Mutating a minibinder against a YgjP-like metallopeptidase domain

The target is a YgjP-like metallopeptidase domain-containing protein from Candidatus Uhrbacteria: MMLHFLGRRYAVCPRTAFDERYIWLEGEACHIVTPVTQEEHVQRCVDRWVEREARVYLTQRVRALSQETSWHVKRVSFRRQSTIWGSCSSAKNLSLNLHLIHVDPLLIDYVLIHELAHTVEMNHSRAFWRLVGQYCPEYPQRKRELVRVHREIKEEANMV

The starting minibinder is: MSEIIERLEELLKRLPPEKREEGEKSVAAIREAQQSQNKALASFEMRQAPQHLQAVVGPGDPELRREFEEAVDELLRQMEAVAEALEAVERD

Modelled complex:
Amino acid sequence: MMLHFLGRRYAVCPRTAFDERYIWLEGEACHIVTPVTQEEHVQRCVDRWVEREARVYLTQRVRALSQETSWHVKRVSFRRQSTIWGSCSSAKNLSLNLHLIHVDPLLIDYVLIHELAHTVEMNHSRAFWRLVGQYCPEYPQRKRELVRVHREIKEEANMV
Amino acid sequence: MSEIIERLEELLKRLPPEKREEGEKSVAAIREAQQSQNKALASFEMRQAPQHLQAVVGPGDPELRREFEEAVDELLRQMEAVAEALEAVERD
């Protein structure tokens, strides 16, 4: 069982312990201590942990980038989707794909800056890309890598 | 934050020797995370340590476990105070 988290791969290493549950990443391992080490149970515990950590990380990072840019959002929400990483409504509501947590932090930053820039420029105009380039000058490279990573995540999700 | 980390280091000395090295790795990770410019990443990395430390201490010494839990809870509170405004953006 493997976990992709913030652009790194971890082997899930379950360990049985009486009446305790802990999950943490260290080195190349995702350690899980749980009373039940059956694979389906371990997978559910890891999935829940990933969702909680994704919500915390992405919320904190949006706030930090929003402060740095002075591009403000009204609300952040999270979804599981197969096709897009995020969106920004005209009302400045951000919707982020929870799968974004699997991606390297620098690629996450590009996505967040891209969506935050939509609070100022709704269209993908030259002005929009100037805003993105101000805080992510490597955005052309980030765009290309994100397409590659998206394809890799889809291929691994189909591995059974 | 410095004071909490120093307290965690002192508590590690009360662990059985066989557990001490693993606990020290966890606290060292907190110190390294403090240097990160990406505060969300630093927060994530620091949150790994509390889970690891609780697993290292285990149920064997209830008094020491409680003292670790108190120090860990305080560390998390200081980290969460920074994050609370971001979570308010998400609430209805």

The binder meets the target mainly through its third helix. The beginning of that helix lies against a helical target surface carrying E53, V56, Y57, Q60 and R61. Binder F44 sits among target F5, L6, L25, W49 and E53, and the later turns follow a target strand bearing Y22 and W24. All structures and binding effects described here come from computation, not measurement. Each candidate is made from the running best, initially the starting design, and every mutation is in the binder.

1. The candidate is L41->F/R47->F/E87->D. In helix 3, L41 rests on target Y57, while R47 forms a salt bridge with target E53 and touches V56. E87, in helix 4, has no stable contact. The prediction flags a large possible loss of affinity, and no reliable bound arrangement emerges. Phenylalanine cannot form the salt bridge, which is one plausible cause, though the other mutations may contribute.

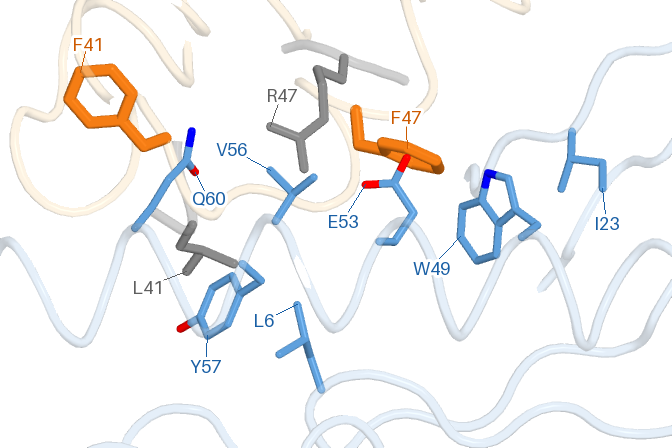
R47->F and L41->F are overlaid on the earlier pose near target E53, V56 and Y57, with old side chains gray, new ones orange and target residues blue. Throughout, dashed lines are the polar contacts of just the one model drawn; the text goes by what most predictions agree on, which may be fewer bonds.

2. In K39->A/A40->T/A81->D, only A40, early in helix 3, starts with steady contacts, lying against target Y57, Q60 and R61. K39 is its neighbor, and A81 is in helix 4. The predicted effect on binding is an improvement, and this becomes the running best. T40 keeps the same partners, binder N38 trades packing against target R61 for a hydrogen bond, and binder L41 reaches target P105. Threonine may fill the space better than alanine, but its share of the gain is not isolated.

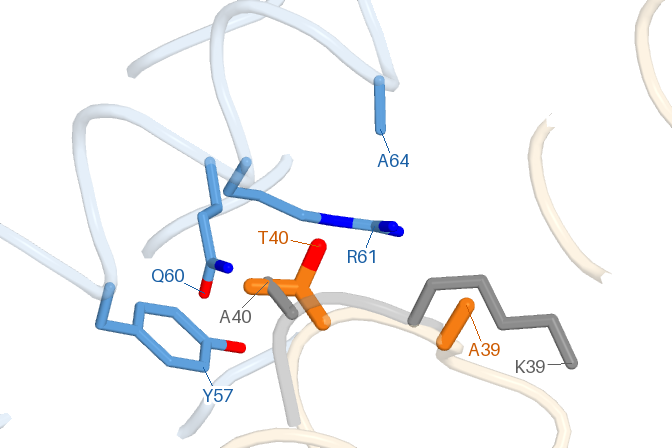
A40->T and K39->A are shown with target Y57, Q60, R61 and A64.

3. Next is R31->L/A49->R/Q54->Y. Q54, late in helix 3, leans on target Y22, whereas R31 in helix 2 and A49 in helix 3 make no lasting contact. Here the mutations raise predicted binding, and all three are carried forward. Y54 still meets target Y22, perhaps with better packing between two aromatic rings. Binder S43 and R47 recover their starting contacts with target Q60 and V56, while binder N38 loses its hydrogen bond to target Y57 and binder R65 its salt bridge to target E20. No single mutation can take the credit.

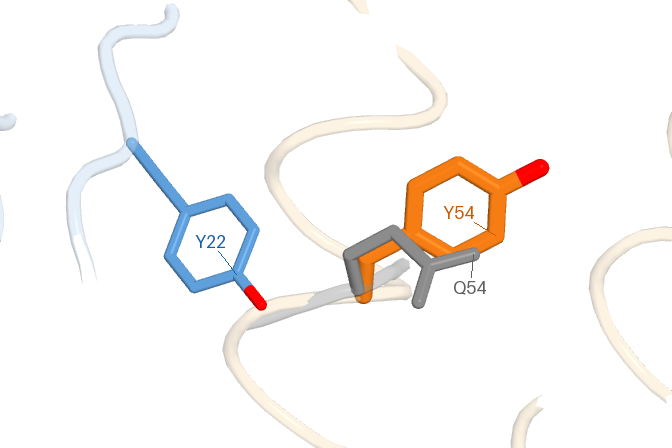
Q54->Y is shown beside target Y22.

4. This candidate carries F44->V/G58->P. F44 nestles among target F5, L6, L25, W49 and E53, and loop residue G58 grazes target E20. This form is predicted to grip the target far less tightly, and it cannot be placed with confidence. Valine probably underfills the largely hydrophobic pocket, and proline may also strain a loop that had glycine's freedom.

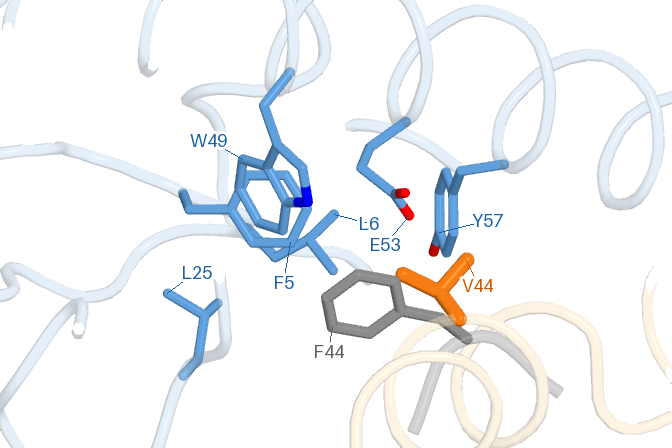
F44->V is shown among target F5, L6, L25 and W49.

5. E22->A/Q37->E changes a residue in helix 2 and another in the following loop, neither in steady contact with the target. Our model suggests that recognition is essentially unaffected, and the running best stays. The new residues make no stable contacts either, which may explain why their changes in charge matter little.

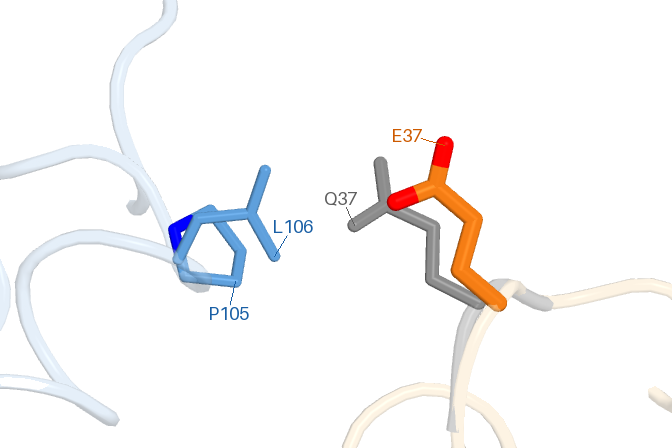
Q37->E is shown with target P105 and L106.

6. L41->W/S43->T/Q51->F lies wholly in helix 3. L41 touches target Y57 and P105, S43 hydrogen-bonds to target Q60, and Q51 lies on target Y22 and W24. The variant is expected to lose a great deal of affinity. W41 only brushes target L6 and Y57, T43 loses the hydrogen bond, and F51 keeps the old partners. Despite new hydrogen bonds elsewhere, binder R47 and A55 lose their packing against target V56 and Y22, respectively. The bulkier side chains may keep the helix from seating closely.

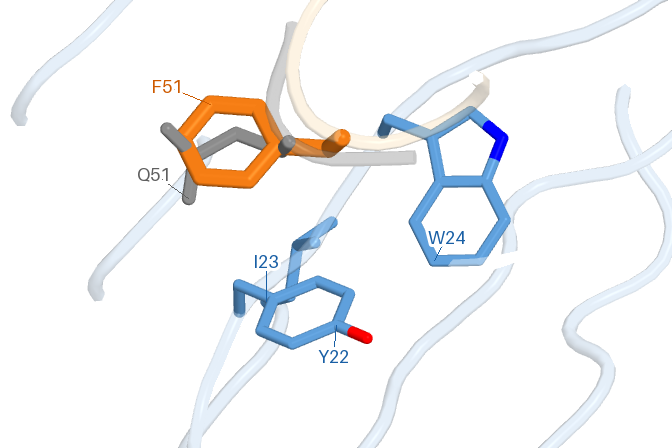
Q51->F is shown with target Y22, I23 and W24.

7. In T40->Q/F44->A, the threonine contacts target Y57, Q60 and R61, and the phenylalanine occupies the pocket around target L25 and W49. The computed flag is a large possible affinity loss, with no dependable complex. Alanine removes the entire ring and probably leaves a cavity, although the longer glutamine could also interfere.

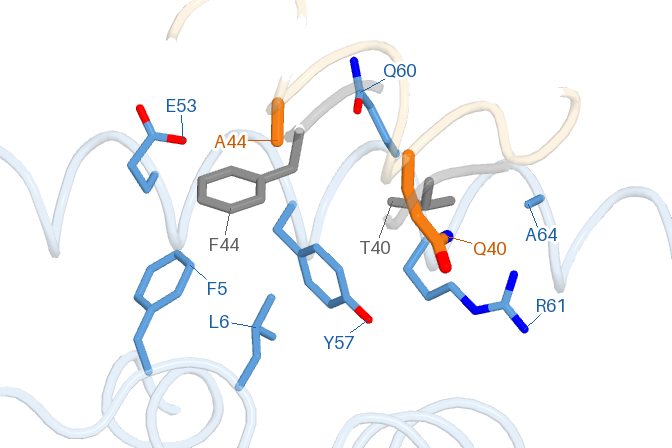
F44->A and T40->Q are shown with target F5, L6, Y57, Q60 and R61.

8. F44->I/R47->K/Y54->Q alters the pocket residue, the salt bridge partner of target E53 and the ring beside target Y22. Judged against the running best, the predicted effect is a large reduction in binding, and the binder's placement is uncertain. Isoleucine stays hydrophobic and lysine stays positive, so shape and reach may matter beyond chemical class. Giving up the tyrosine could add to the cost.

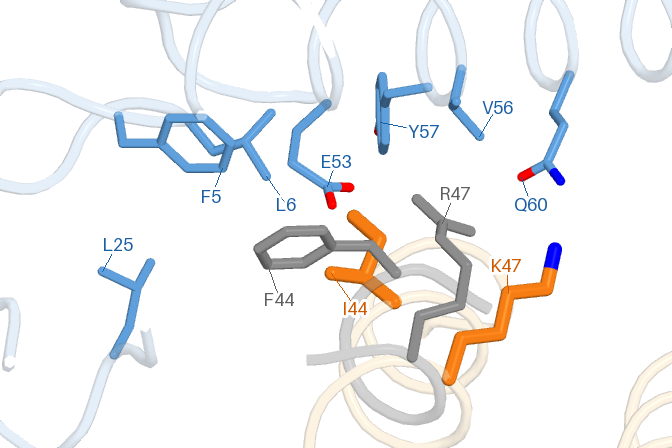
F44->I and R47->K are overlaid on the earlier pose near target F5, L25, E53 and V56.

9. The next pair is A55->V/R65->L. A55, late in helix 3, sits against target Y22 and W24, while R65 in helix 4 both touches and hydrogen-bonds to that same Y22. Here the mutations sharply lower predicted binding, leaving no trustworthy pose. Leucine cannot supply the hydrogen bond, and valine, which branches close to the backbone, may suit this helical position poorly. Either could be responsible.

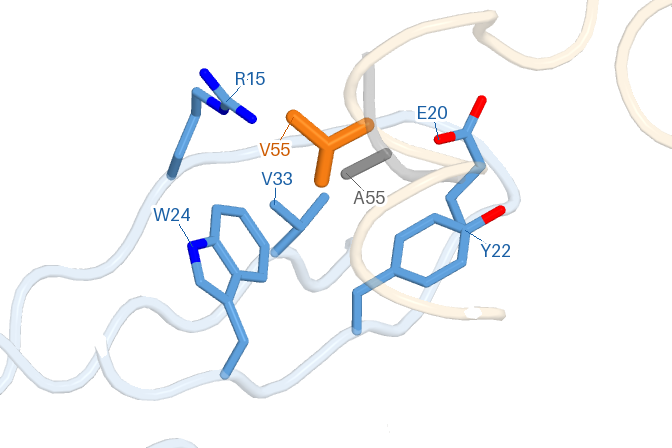
A55->V is overlaid on the earlier pose near target Y22, W24 and V33.

10. In E22->A/N38->D/F44->L, E22 has no steady partner, loop residue N38 rests against target R61, and F44 fills the hydrophobic pocket. This form of the binder is modelled as gripping much less tightly, with no well-defined binding mode. Since E22->A appears harmless in candidate 5, suspicion falls on the new charge at position 38 or on leucine's lack of a broad, flat ring.

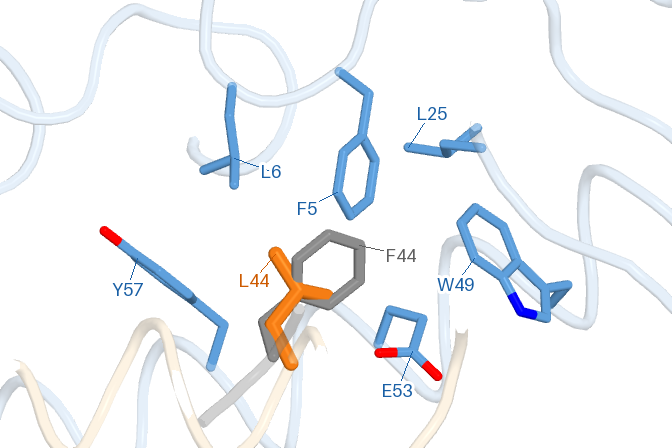
F44->L is shown among target F5, L6, L25 and W49.

11. N38->R/T40->N/R47->S changes residues facing the target's helical surface. N38 touches target R61, T40 touches target Y57, Q60 and R61, and R47 pairs with target E53. Our model suggests that the mutations severely hinder recognition, and it offers no reliable contacts to inspect. Serine cannot replace the salt bridge, and an arginine at position 38 might be repelled by target R61.

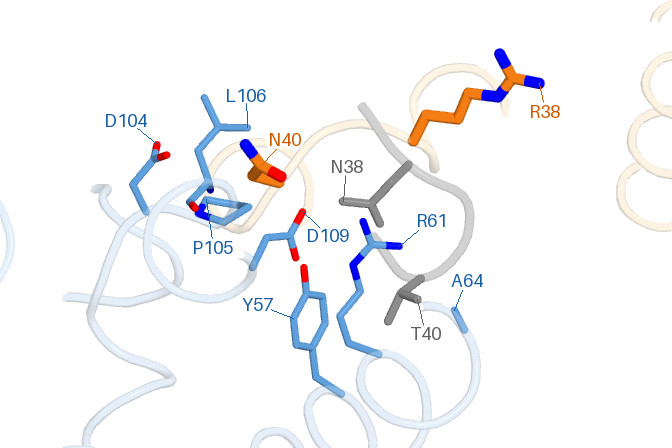
T40->N and N38->R are overlaid on the earlier pose near target Y57, R61, A64 and P105.

12. T40->I/Q51->K/R65->P spans the interface. T40 lies against target Y57, Q60 and R61, Q51 meets target Y22 and W24, and R65 hydrogen-bonds to target Y22. The variant is predicted to lose affinity heavily, and its docking is unresolved. Proline removes the arginine's hydrogen bond and may distort helix 4, but its effect cannot be separated from the others.

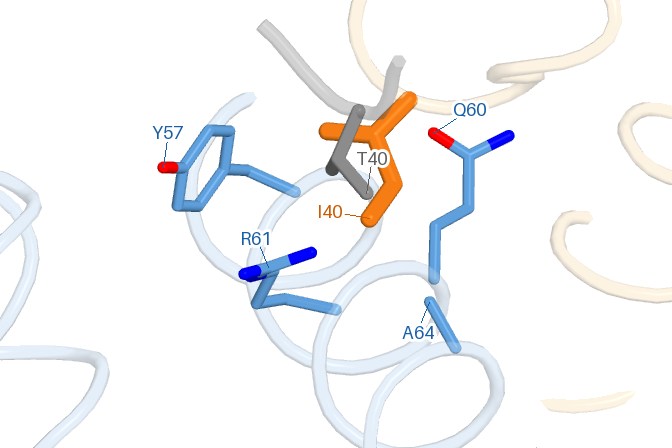
T40->I is shown with target Y57, Q60, R61 and A64.

13. In E22->W/P59->N, E22 lacks a stable contact, while P59, in the loop after helix 3, rests on target E20. The calculation flags a large possible drop in affinity and yields no convincing complex. Proline's rigidity may help position the loop. Tryptophan could also be disruptive at position 22, since tolerance of alanine says little about a large ring.

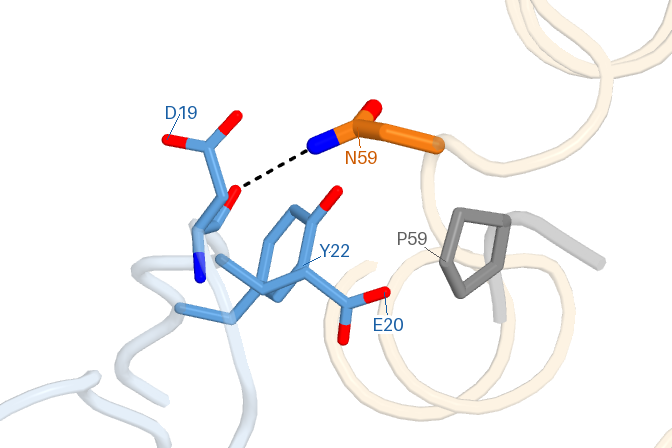
P59->N is shown with target D19, E20 and Y22.

14. The candidate is N38->H/H52->E/G58->H. N38 contacts target R61, H52 in helix 3 lies on target W24, and G58 skims target E20. The computed effect on binding is a large reduction. H38 and E52 keep those partners, and H58 settles against target E20 and hydrogen-bonds to target D19. Binder R65 regains its salt bridge to target E20 as binder P59 loses contact there. However, E52 now sits near the negatively charged target E26. That repulsion, or an altered loop, may outweigh the added contacts.

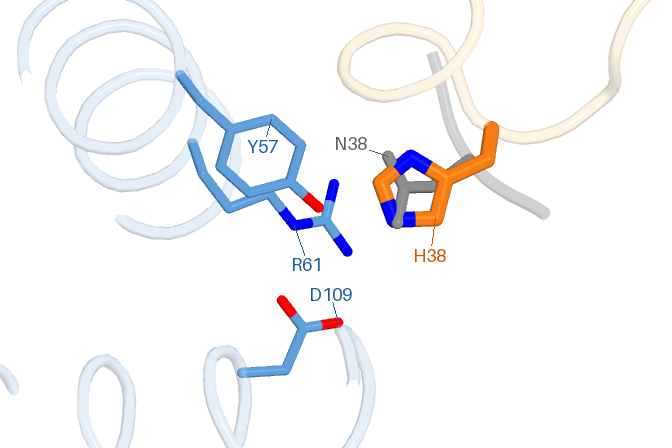
N38->H is shown with target Y57, R61 and D109.

15. T40->H/F44->V/R65->F replaces the threonine beside target Y57, Q60 and R61, the pocket phenylalanine, and the arginine bonded to target Y22. Here the mutations greatly lower expected binding, and no pose is secure. As in candidate 4, valine may leave the pocket partly empty, while the two new rings could bring problems of their own.

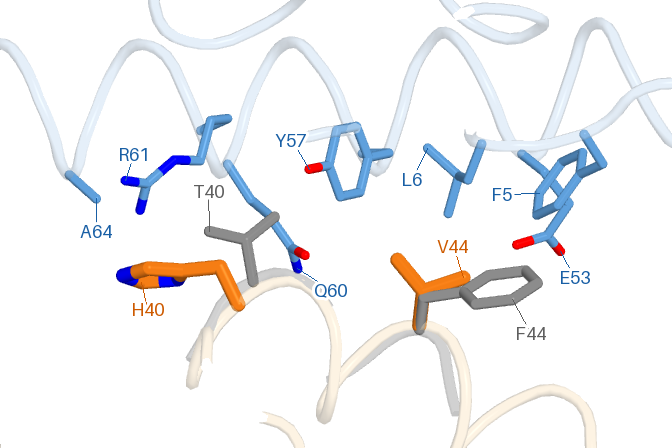
F44->V and T40->H are shown with target F5, L6, Y57, Q60 and R61.

16. In A33->V/A55->Y, loop residue A33 has no steady partner, and A55 sits against target Y22 and W24. This form is predicted to grip the target more tightly and becomes the running best. Y55 keeps both partners and extends to target F18 and V33, while the binder's own V33 makes no stable contact. Binder N38 regains its hydrogen bond to target Y57, and binder Q48 and P59 add packing against target L25 and F18, respectively. Tyrosine plausibly covers a hydrophobic patch beyond the reach of alanine or valine, though A33->V may help indirectly.

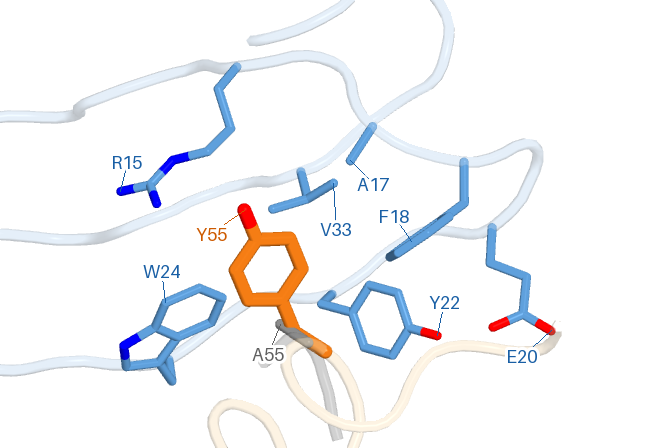
A55->Y is shown with target F18, Y22, W24 and V33.

The overall best is candidate 16, which accumulates R31->L/A33->V/K39->A/A40->T/A49->R/Q54->Y/A55->Y/A81->D. Its interface is modelled with confidence, and it is predicted to bind far better than the starting design. Its sequence is: MSEIIERLEELLKRLPPEKREEGEKSVAAILEVQQSQNATLASFEMRQRPQHLYYVVGPGDPELRREFEEAVDELLRQMEDVAEALEAVERD

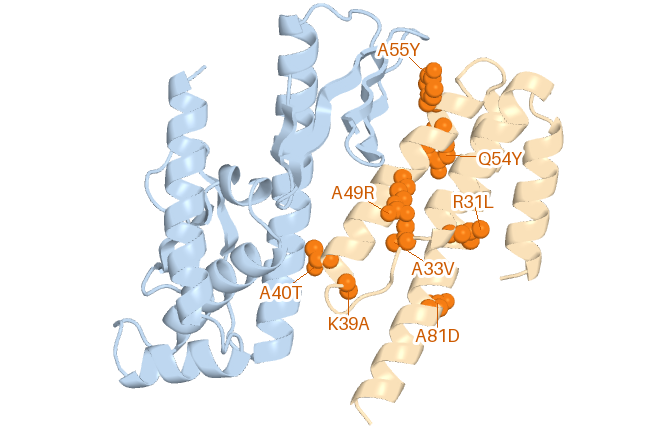
The whole final complex is shown with the target pale blue, the binder pale orange and the side chains that differ from the start as orange spheres.

Because the mutations come in groups, the preferences of individual positions remain inferences. The predictions favor a helix anchored by phenylalanine at binder position 44, among target F5, L6, L25 and W49, with arginine at 47 to pair with target E53. Against target Y57 and R61, they favor asparagine at binder position 38 and a compact threonine at 40, with leucine at 41 alongside. Farther along, they favor tyrosines at binder positions 54 and 55 to cover target F18, Y22, W24 and V33. Binder Q48 supports these by hydrogen-bonding to the backbone of target L25, as do binder H52 on target W24, binder P59 in the loop, and binder R65 reaching target E20 and Y22.

The predictions disfavor candidates that put an aliphatic side chain at binder position 44, give up either arginine at 47 or 65, introduce a bulky ring at 41, or alter the glycine and proline at 58 and 59. They also argue against a negative charge at binder position 52, next to target E26.